# Antibody recognition of a winged helix-turn-helix domain

The target is a winged helix-turn-helix domain-containing protein from Pseudoalteromonas sp., possibly represented here by just one domain. The binder is an antibody Fv. All structures and binding changes described are predictions of a computational model, not experimental observations.

Target sequence: MMINQRQRILAFLETAPSGLTSHEAEKKLACARLAARVSELRGLGHPIQDKWIYMRNRYGQKVKIKRYFINKADLT

Starting antibody: VH: QVQLKESGPGLVQPSQTLSLTCTVSGFSLFYTQMNWVRQATGRGLEWMGGVFYSGLTIYNSALKSRLTITRDTSKSQVFLKMHSLQSEDTATYYCARARRDEGSFGLFIDAWGQGTTVTVSS VL: DIQMTQSPASLSASLGETVTIECRASEDIDGELAWYQQKPGKSPQLLIYNADNLETGVPSRFSGSGSGTQYSLKINSLQSEDVASYFCQHYHNFISTFGGGTKLELK

Folding the sequences together gives this model.
Amino acid sequence: MMINQRQRILAFLETAPSGLTSHEAEKKLACARLAARVSELRGLGHPIQDKWIYMRNRYGQKVKIKRYFINKADLT
Amino acid sequence: QVQLKESGPGLVQPSQTLSLTCTVSGFSLFYTQMNWVRQATGRGLEWMGGVFYSGLTIYNSALKSRLTITRDTSKSQVFLKMHSLQSEDTATYYCARARRDEGSFGLFIDAWGQGTTVTVSS
Amino acid sequence: DIQMTQSPASLSASLGETVTIECRASEDIDGELAWYQQKPGKSPQLLIYNADNLETGVPSRFSGSGSGTQYSLKINSLQSEDVASYFCQHYHNFISTFGGGTKLELK
Repeated sequence: MMINQRQRILAFLETAPSGLTSHEAEKKLACARLAARVSELRGLGHPIQDKWIYMRNRYGQKVKIKRYFINKADLT
Repeated sequence: QVQLKESGPGLVQPSQTLSLTCTVSGFSLFYTQMNWVRQATGRGLEWMGGVFYSGLTIYNSALKSRLTITRDTSKSQVFLKMHSLQSEDTATYYCARARRDEGSFGLFIDAWGQGTTVTVSS
Repeated sequence: DIQMTQSPASLSASLGETVTIECRASEDIDGELAWYQQKPGKSPQLLIYNADNLETGVPSRFSGSGSGTQYSLKINSLQSEDVASYFCQHYHNFISTFGGGTKLELK
């Protein structure tokens, strides 16, 4: 019945059009190394894309964070 | 108009394999989890398992050894196969869509089919 | 596996009363709990998701509450159309389990 960390990330990405950041993955999915898990999923053929987004940290500074997602157009 | 329609045999012999089809309309299988849930007469609901768009499946551990759930996204269909049927598998079988709200990780069922009754003869 | 204990199994109440149905999870489910209504001969229908969010079209006399392992469904000012069975469902960690159900009847 348990599913592994890679499967949880895939399930989330397939059901969250807005995608996933490393902070969200650590906090919400107990995944400390999202980029590594994404690399593995890409190697299995999953069409996971990424883009840089800007967010403000707790000090008001603009920081650049990578967001991973699966586009509807890539799920043929 | 969201619709889910289960179809399959109404009567099955013991030890045979159950095969059910769920045909959906009014929504895309993208970004959803499709589930099977059953209910024996006068009993509660039992989640059987679900399938994601990629084909990733998650099963109820009590049923995992004899249950397969699959989908065909080009036909907007989801399938259930369950081997080694016995009388206690007599139930109404529901196809159900689950969605995620941004406030949670998991998915809750937000649409149900009408159900199809399957009787396993003695 | 997370087990759901729903109580009471059956309930009799009068029109206009307020009733409460409880669900307890064997582990913290972080608010990932939904409530369903099933009228006789019909499919279940979603009432509440994520513990306390009312689904569109559901009357406001229904409300949900709880956190951690303890959750409640409340029906204020009971109406005759509320006669049904009620089920909770957790969906924590992409796995799901239903509570045993509560059959609500009018006195």

The site centres on the target's helix from Gln7 to Thr15, with the flanking loops, Lys28 on a neighbouring helix, and the C-terminal stretch around Lys72 and Leu75. Antibody residues are marked HC (heavy chain) or LC (light chain) and numbered sequentially along each chain. Unmarked residues belong to the target.

1. HC Thr32Leu + LC Asn93Asp. The threonine, in CDR-H1, only grazes Thr15, and the asparagine, in CDR-L3, grazes Ile3 and Arg8. The candidate outperforms the starting design in silico and becomes the running best. LC Asp93 forms a salt bridge with Arg8, and another appears between LC Asp30 and Lys28, while HC Leu32 stays at the fringe. Charge pairing plausibly contributes, but the two changes cannot be credited separately.

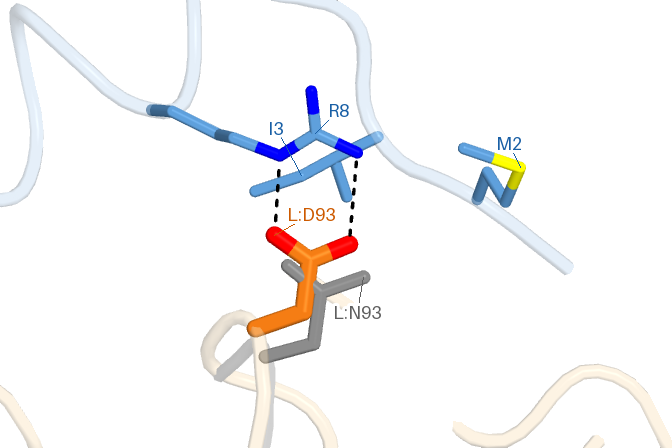
LC Asn93Asp beside Met2, Ile3 and Arg8, with the old side chain gray, the new one orange and target residues blue. Only one of the repeated predictions is pictured each time, with dashes for its possible hydrogen bonds; a bond that most other predictions lack is treated as absent in the text.

2. HC Phe52Trp. This CDR-H2 ring rests against Ala11, Glu14 and Thr15. Predicted binding is essentially unchanged, and the running best stands. The tryptophan hydrogen-bonds to the backbone of Ala11, but gives up Thr15, and HC Tyr53 loses its backbone hydrogen bond to Glu14. The gains and losses appear to cancel.

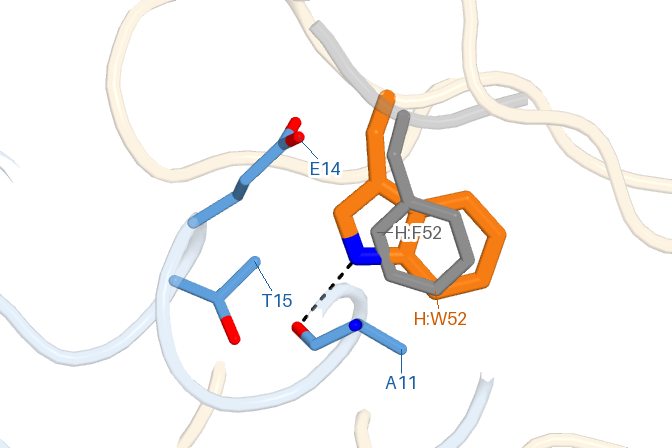
HC Phe52Trp with Ala11, Glu14 and Thr15.

3. HC Tyr31Gln + HC Phe52Asn. The CDR-H1 tyrosine lies against Thr15, Pro17 and Lys72 and hydrogen-bonds to the Lys72 backbone, while the phenylalanine covers Ala11, Glu14 and Thr15. Predicted binding is sharply reduced. The model cannot place this antibody with confidence, so no new contacts can be described. Replacing both rings with smaller amides probably removes too much nonpolar surface.

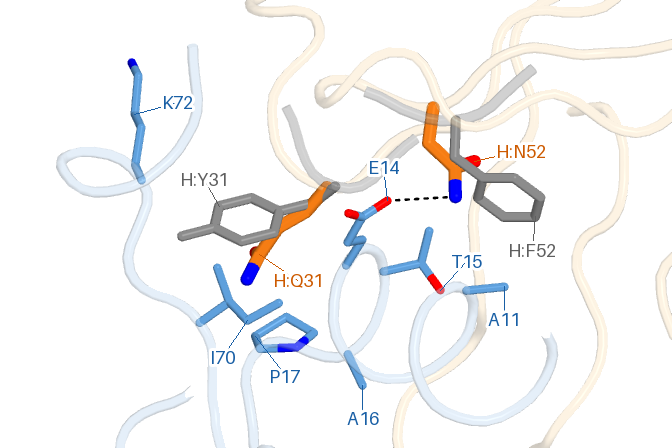
HC Tyr31Gln + HC Phe52Asn, shown with Ala11, Glu14, Thr15, Pro17 and Lys72.

4. HC Phe30Tyr. The phenylalanine, in CDR-H1, meets Lys72, Leu75 and Thr76. In silico the candidate is level with the running best and is not kept. The tyrosine still leans on Lys72 and Leu75, and its hydroxyl finds no partner on the target, which may be why it adds nothing.

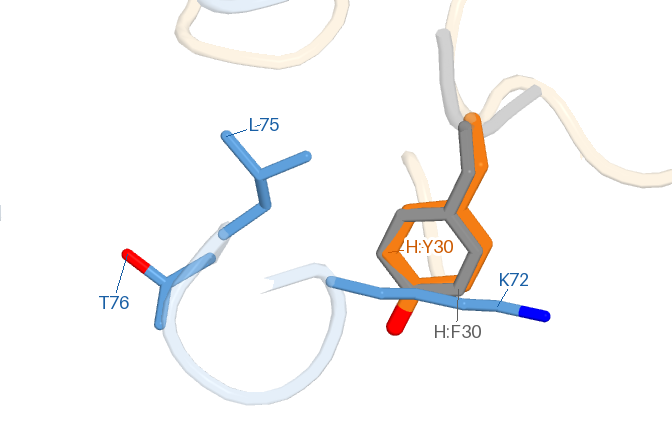
HC Phe30Tyr next to Lys72, Leu75 and Thr76.

5. HC Leu56Met + LC Ile95Glu. The CDR-H2 leucine sits on Gln7, Leu10 and Ala11, and the CDR-L3 isoleucine brushes Met1, Met2 and Ile3. The pair is expected neither to help nor to hurt, and is set aside. Methionine covers the same helical patch, as suits a similarly sized nonpolar residue. The glutamate reaches Met2, while the LC Asp30 salt bridge to Lys28 lapses.

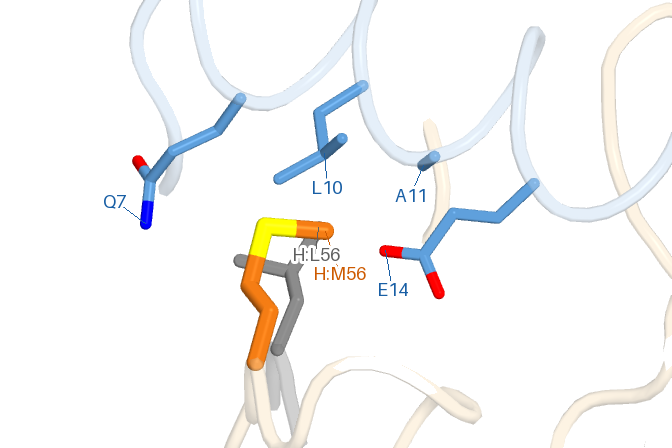
HC Leu56Met against Gln7, Leu10, Ala11 and Glu14.

6. HC Leu107Gln. This CDR-H3 leucine touches Thr15. The candidate underperforms the running best in silico. The glutamine keeps the contact and adds a hydrogen bond to Thr15, though HC Phe52 loses touch with Glu14. An amide must shed water to enter an interface, and the new bond may not repay that cost.

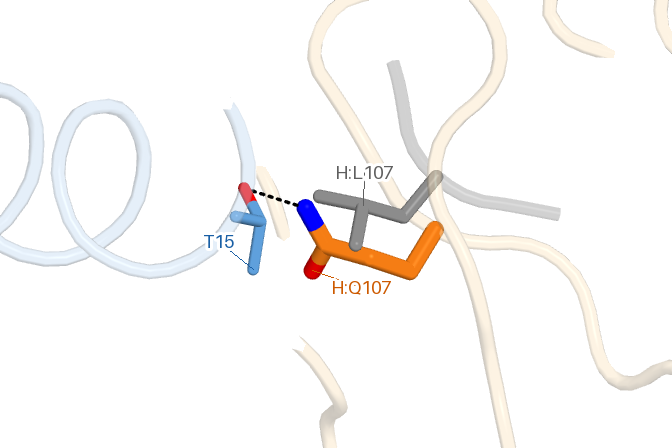
HC Leu107Gln and Thr15.

7. HC Phe30Lys + LC Tyr91Phe. The phenylalanine contacts Lys72, Leu75 and Thr76, whereas the CDR-L3 tyrosine has no stable target contact. Predicted binding is improved, and both changes enter the running best. The lysine lies along Lys72 and Leu75 and hydrogen-bonds to the Lys72 backbone. Next door, HC Tyr31 gains hydrogen bonds to the backbones of Glu14 and Ile70, and also reaches Leu75. A better-seated CDR-H1 could explain the gain, although LC Phe91, still clear of the target, may act indirectly.

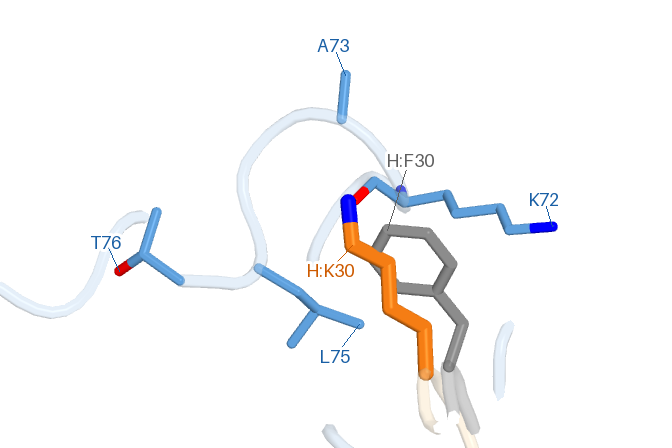
HC Phe30Lys near Lys72, Ala73, Leu75 and Thr76.

8. HC Leu32Thr + LC Asp93Asn. These changes restore the starting residues where the leucine skims Glu14 and Thr15 and the aspartate pairs with Arg8. The reversal is expected to hurt badly. LC Asn93 hydrogen-bonds to the Arg8 backbone and meets Ala11, Phe12 and Leu29, but the salt bridge is gone. HC Thr32 has no lasting contact, and HC Lys30 lets go of Lys72 and Leu75. Both a lost charge pair and a loosened CDR-H1 may be responsible.

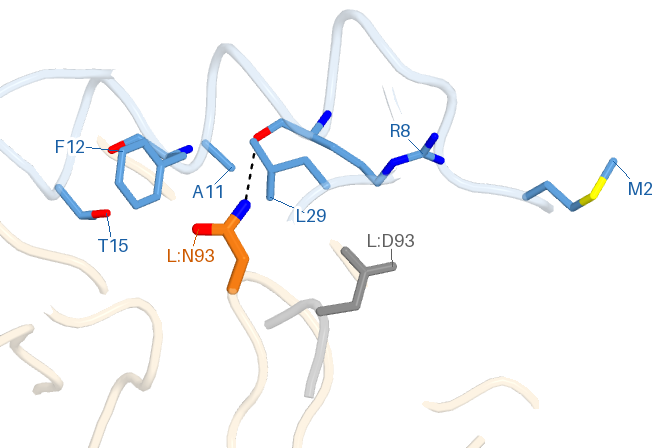
LC Asp93Asn among Arg8, Ala11, Phe12 and Leu29.

9. HC Tyr31Phe. The tyrosine contacts Pro17, Lys72 and Leu75, hydrogen-bonds to the backbones of Ile70 and Lys72, and pairs main chain to main chain with Glu14. Removing its hydroxyl improves predicted binding, and this becomes the running best. The phenylalanine makes none of those hydrogen bonds, but nestles among Glu14, Ala16, Pro17, Lys72 and Leu75. This niche seems to reward nonpolar fit more than polar bonding.

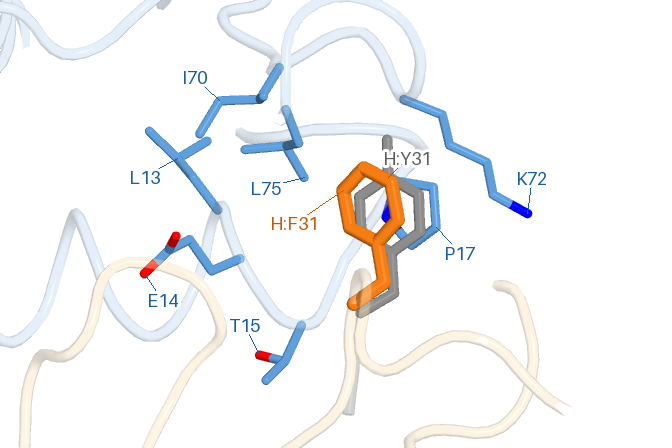
HC Tyr31Phe surrounded by Glu14, Pro17, Ile70, Lys72 and Leu75.

10. HC Ser54Tyr + LC Asp93Glu. The CDR-H2 serine hydrogen-bonds to Glu14 through both backbone and side chain, and the aspartate bridges to Arg8. Predicted binding is reduced. The tyrosine keeps the backbone bond and lies against Glu14 and Leu75, but loses the side-chain bond. The longer glutamate only grazes Arg8, Lys28 and Leu29, forming no salt bridge despite its charge. Either position may depend on a short side chain for its geometry.

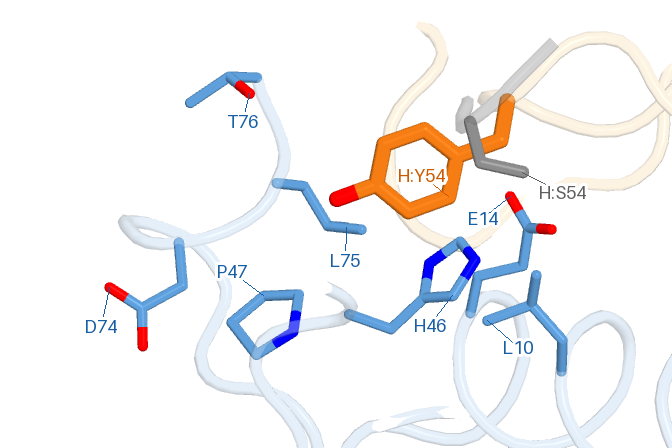
HC Ser54Tyr with Leu10, Glu14, His46 and Leu75.

11. HC Phe31Lys. The ring occupies the niche formed by Glu14, Ala16, Pro17, Lys72 and Leu75. With lysine there, the antibody underperforms in silico. The new residue hydrogen-bonds to the backbones of Leu13, Glu14, Ala16 and Ile70, but leaves Pro17, and HC Lys30 loses its bond to Lys72. As with tyrosine, polar bonds seem a poor substitute for a plain ring, and burying a charge may add to the cost.

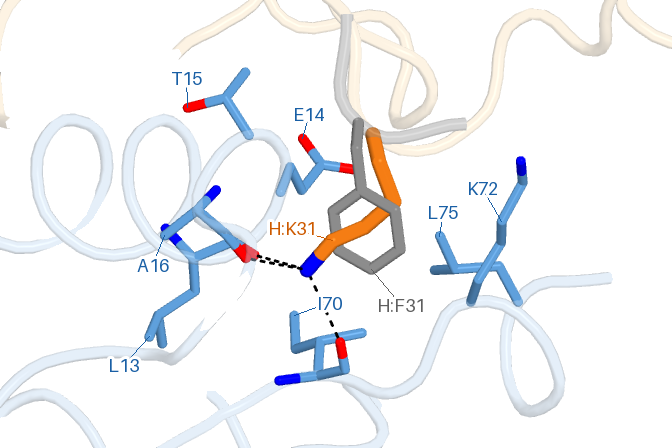
HC Phe31Lys beside Leu13, Glu14, Ala16, Ile70 and Lys72.

12. HC Phe31Asp + HC Arg100Gln. The phenylalanine fills the same niche, while the CDR-H3 arginine lies across Phe12, Thr15 and Ala16 and hydrogen-bonds to Thr15. Predicted binding falls steeply. The aspartate forms a salt bridge with Lys72 but abandons the rest of the niche. The glutamine keeps the arginine's neighbours without its hydrogen bond. The emptied niche is a likely cause, though both changes may contribute.

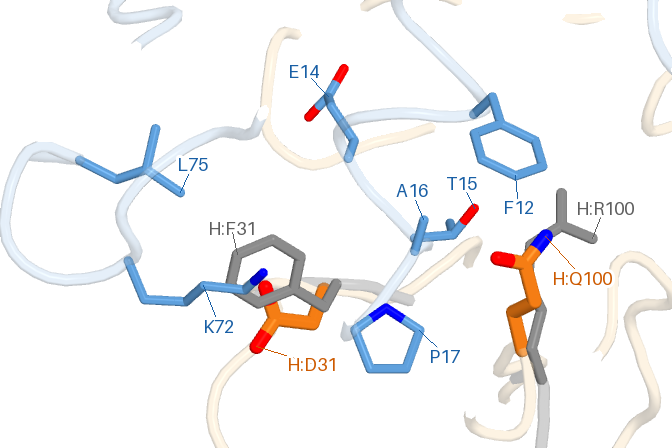
HC Phe31Asp + HC Arg100Gln with Phe12, Thr15, Ala16, Pro17 and Lys72.

13. LC Asp93Pro + LC Phe94Trp. The aspartate pairs with Arg8, and its CDR-L3 neighbour contacts Ile3, Arg8, Ala11 and Phe12. Together the changes are expected to hurt. Proline cannot form the salt bridge and merely brushes Ala11. The tryptophan keeps Ile3 and Arg8 but trades Ala11 and Phe12 for Leu29. The lost charge pair and a poorer fit to the helix are both plausible reasons.

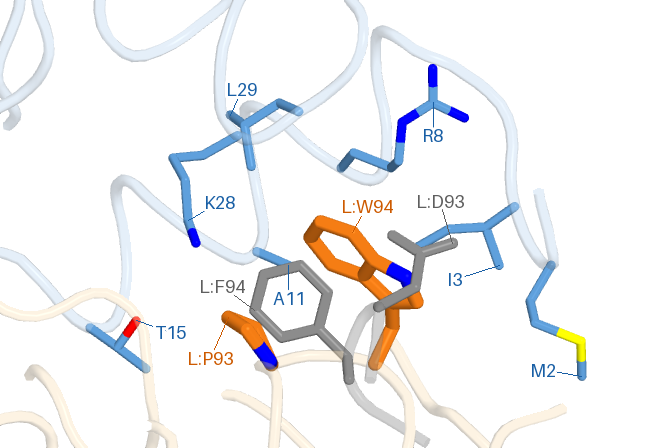
LC Asp93Pro + LC Phe94Trp near Ile3, Arg8, Ala11 and Leu29.

14. HC Leu32Gly. The leucine makes only glancing contact with Glu14 and Thr15. This candidate underperforms by a wide margin in silico. The glycine's own contacts are similarly faint, but HC Lys30 no longer lies against Lys72, and HC Phe31 loses Glu14 and Pro17. The leucine probably braces CDR-H1, holding its neighbours in place as a flexible glycine cannot.

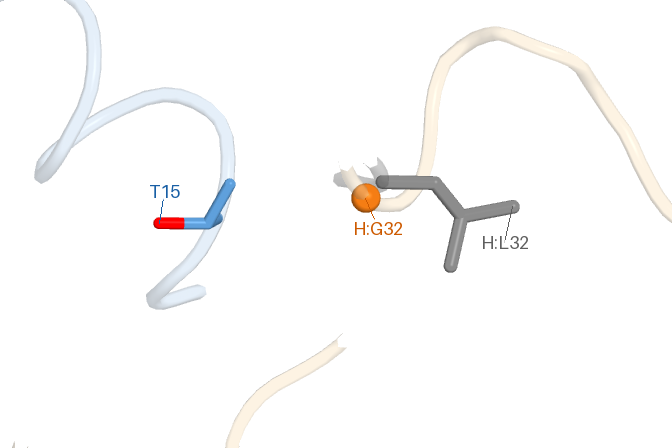
HC Leu32Gly opposite Thr15.

15. HC Tyr53Phe + HC Arg100Phe. The CDR-H2 tyrosine rests on Leu75 and Thr76, and the arginine spans Phe12, Thr15 and Ala16, hydrogen-bonding to Thr15. Predicted binding is reduced. Both new rings keep the same neighbours, but the Thr15 hydrogen bond disappears, as do the salt bridges from LC Asp30 and LC Glu32 to Lys28. These polar losses may account for the decline.

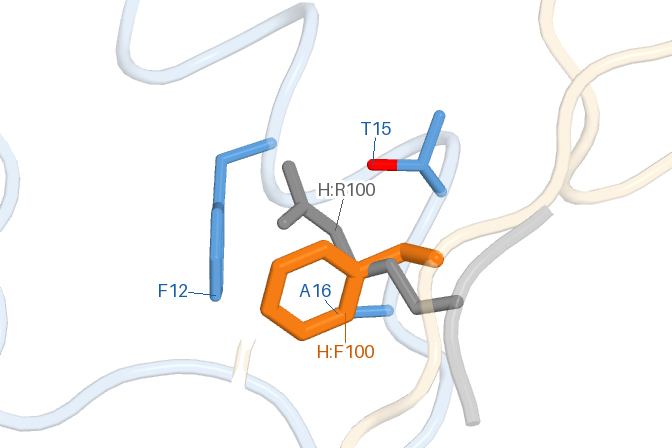
HC Arg100Phe over Phe12, Thr15 and Ala16.

16. HC Tyr53Lys + HC Leu107Ile. The tyrosine contacts Leu75 and Thr76, and the leucine contacts Thr15. The model expects this pair to hurt greatly. The antibody shifts on the target, neither new residue holds a contact, and HC Lys30 loses its bonds to Lys72 and Leu75. Removing the ring, or moving the leucine's branch point nearer the backbone, may unseat the heavy chain.

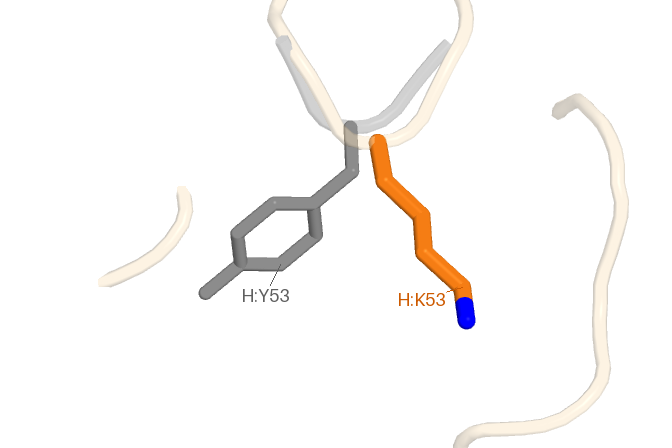
HC Tyr53Lys, with the old binder superimposed on the new pose and no target residue near enough to draw.

17. LC Asp30Ser + LC Glu32Arg. Both CDR-L1 acids form salt bridges with Lys28. The candidate underperforms the running best in silico. The serine makes no steady contact, and the arginine just brushes Lys28. Exchanging an acidic patch for a positive charge probably turns attraction into repulsion.

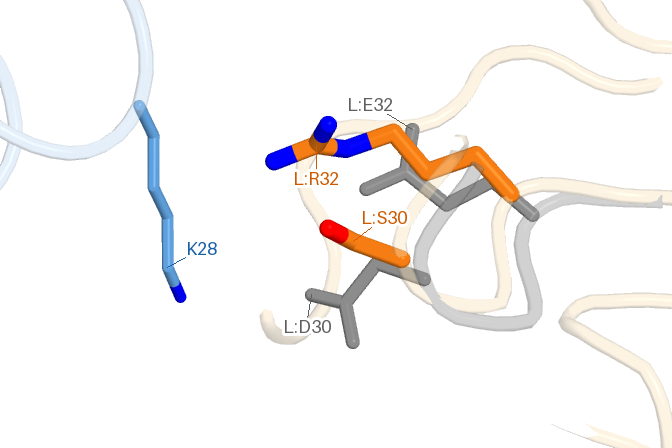
LC Asp30Ser + LC Glu32Arg facing Lys28.

18. HC Lys30Ser + HC Leu32Phe. The lysine lies along Lys72 and Leu75 and hydrogen-bonds to their backbones, while the leucine skims Glu14 and Thr15. Predicted binding is about the same, and the running best is retained. The serine only grazes the lysine's partners, and the phenylalanine stays peripheral. Either the lysine's bonds matter little or the larger residue at HC 32 compensates, which the contacts do not settle.

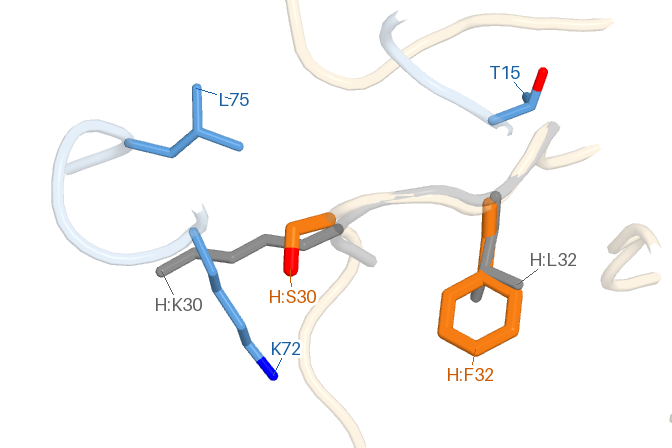
HC Lys30Ser + HC Leu32Phe with Thr15, Lys72 and Leu75.

The best design overall is candidate 9, which carries HC Phe30Lys + HC Tyr31Phe + HC Thr32Leu + LC Tyr91Phe + LC Asn93Asp. It far outperforms the starting antibody in silico, and its interface is modelled with confidence.

Final antibody: VH: QVQLKESGPGLVQPSQTLSLTCTVSGFSLKFLQMNWVRQATGRGLEWMGGVFYSGLTIYNSALKSRLTITRDTSKSQVFLKMHSLQSEDTATYYCARARRDEGSFGLFIDAWGQGTTVTVSS VL: DIQMTQSPASLSASLGETVTIECRASEDIDGELAWYQQKPGKSPQLLIYNADNLETGVPSRFSGSGSGTQYSLKINSLQSEDVASYFCQHFHDFISTFGGGTKLELK

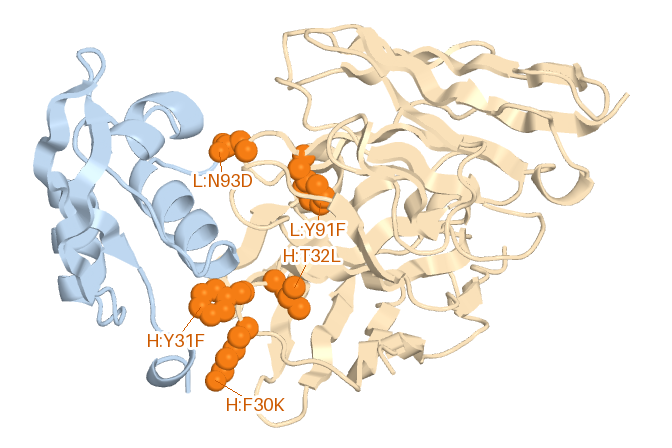
The whole final complex, with the target pale blue, the binder pale orange and side chains that differ from the start as orange spheres.

Against this target, the predictions favor a well-supported CDR-H1. HC 31 does best as a plain aromatic ring between Pro17, Lys72 and Leu75, and HC 32 as a bulky nonpolar residue, even though it hardly meets the target. HC 30 is more permissive. Along the central helix, the favored residues are an aromatic at HC 52, leucine or methionine at HC 56, and leucine at HC 107.

On the light chain, the predictions favor acids facing the target's basic residues: aspartate at LC 93 for Arg8, and the LC Asp30 and LC Glu32 pair for Lys28. They also support keeping HC Ser54 at Glu14, HC Arg100 at Thr15, a ring at HC 53 over Leu75, and LC Phe94 against the helix. All of these preferences rest on paired changes and are less certain individually.

The changes to avoid are glycine at HC 32, a positive charge facing Lys28, and polar or charged replacements at HC 31 or HC 107, where a new hydrogen bond can come with weaker predicted binding.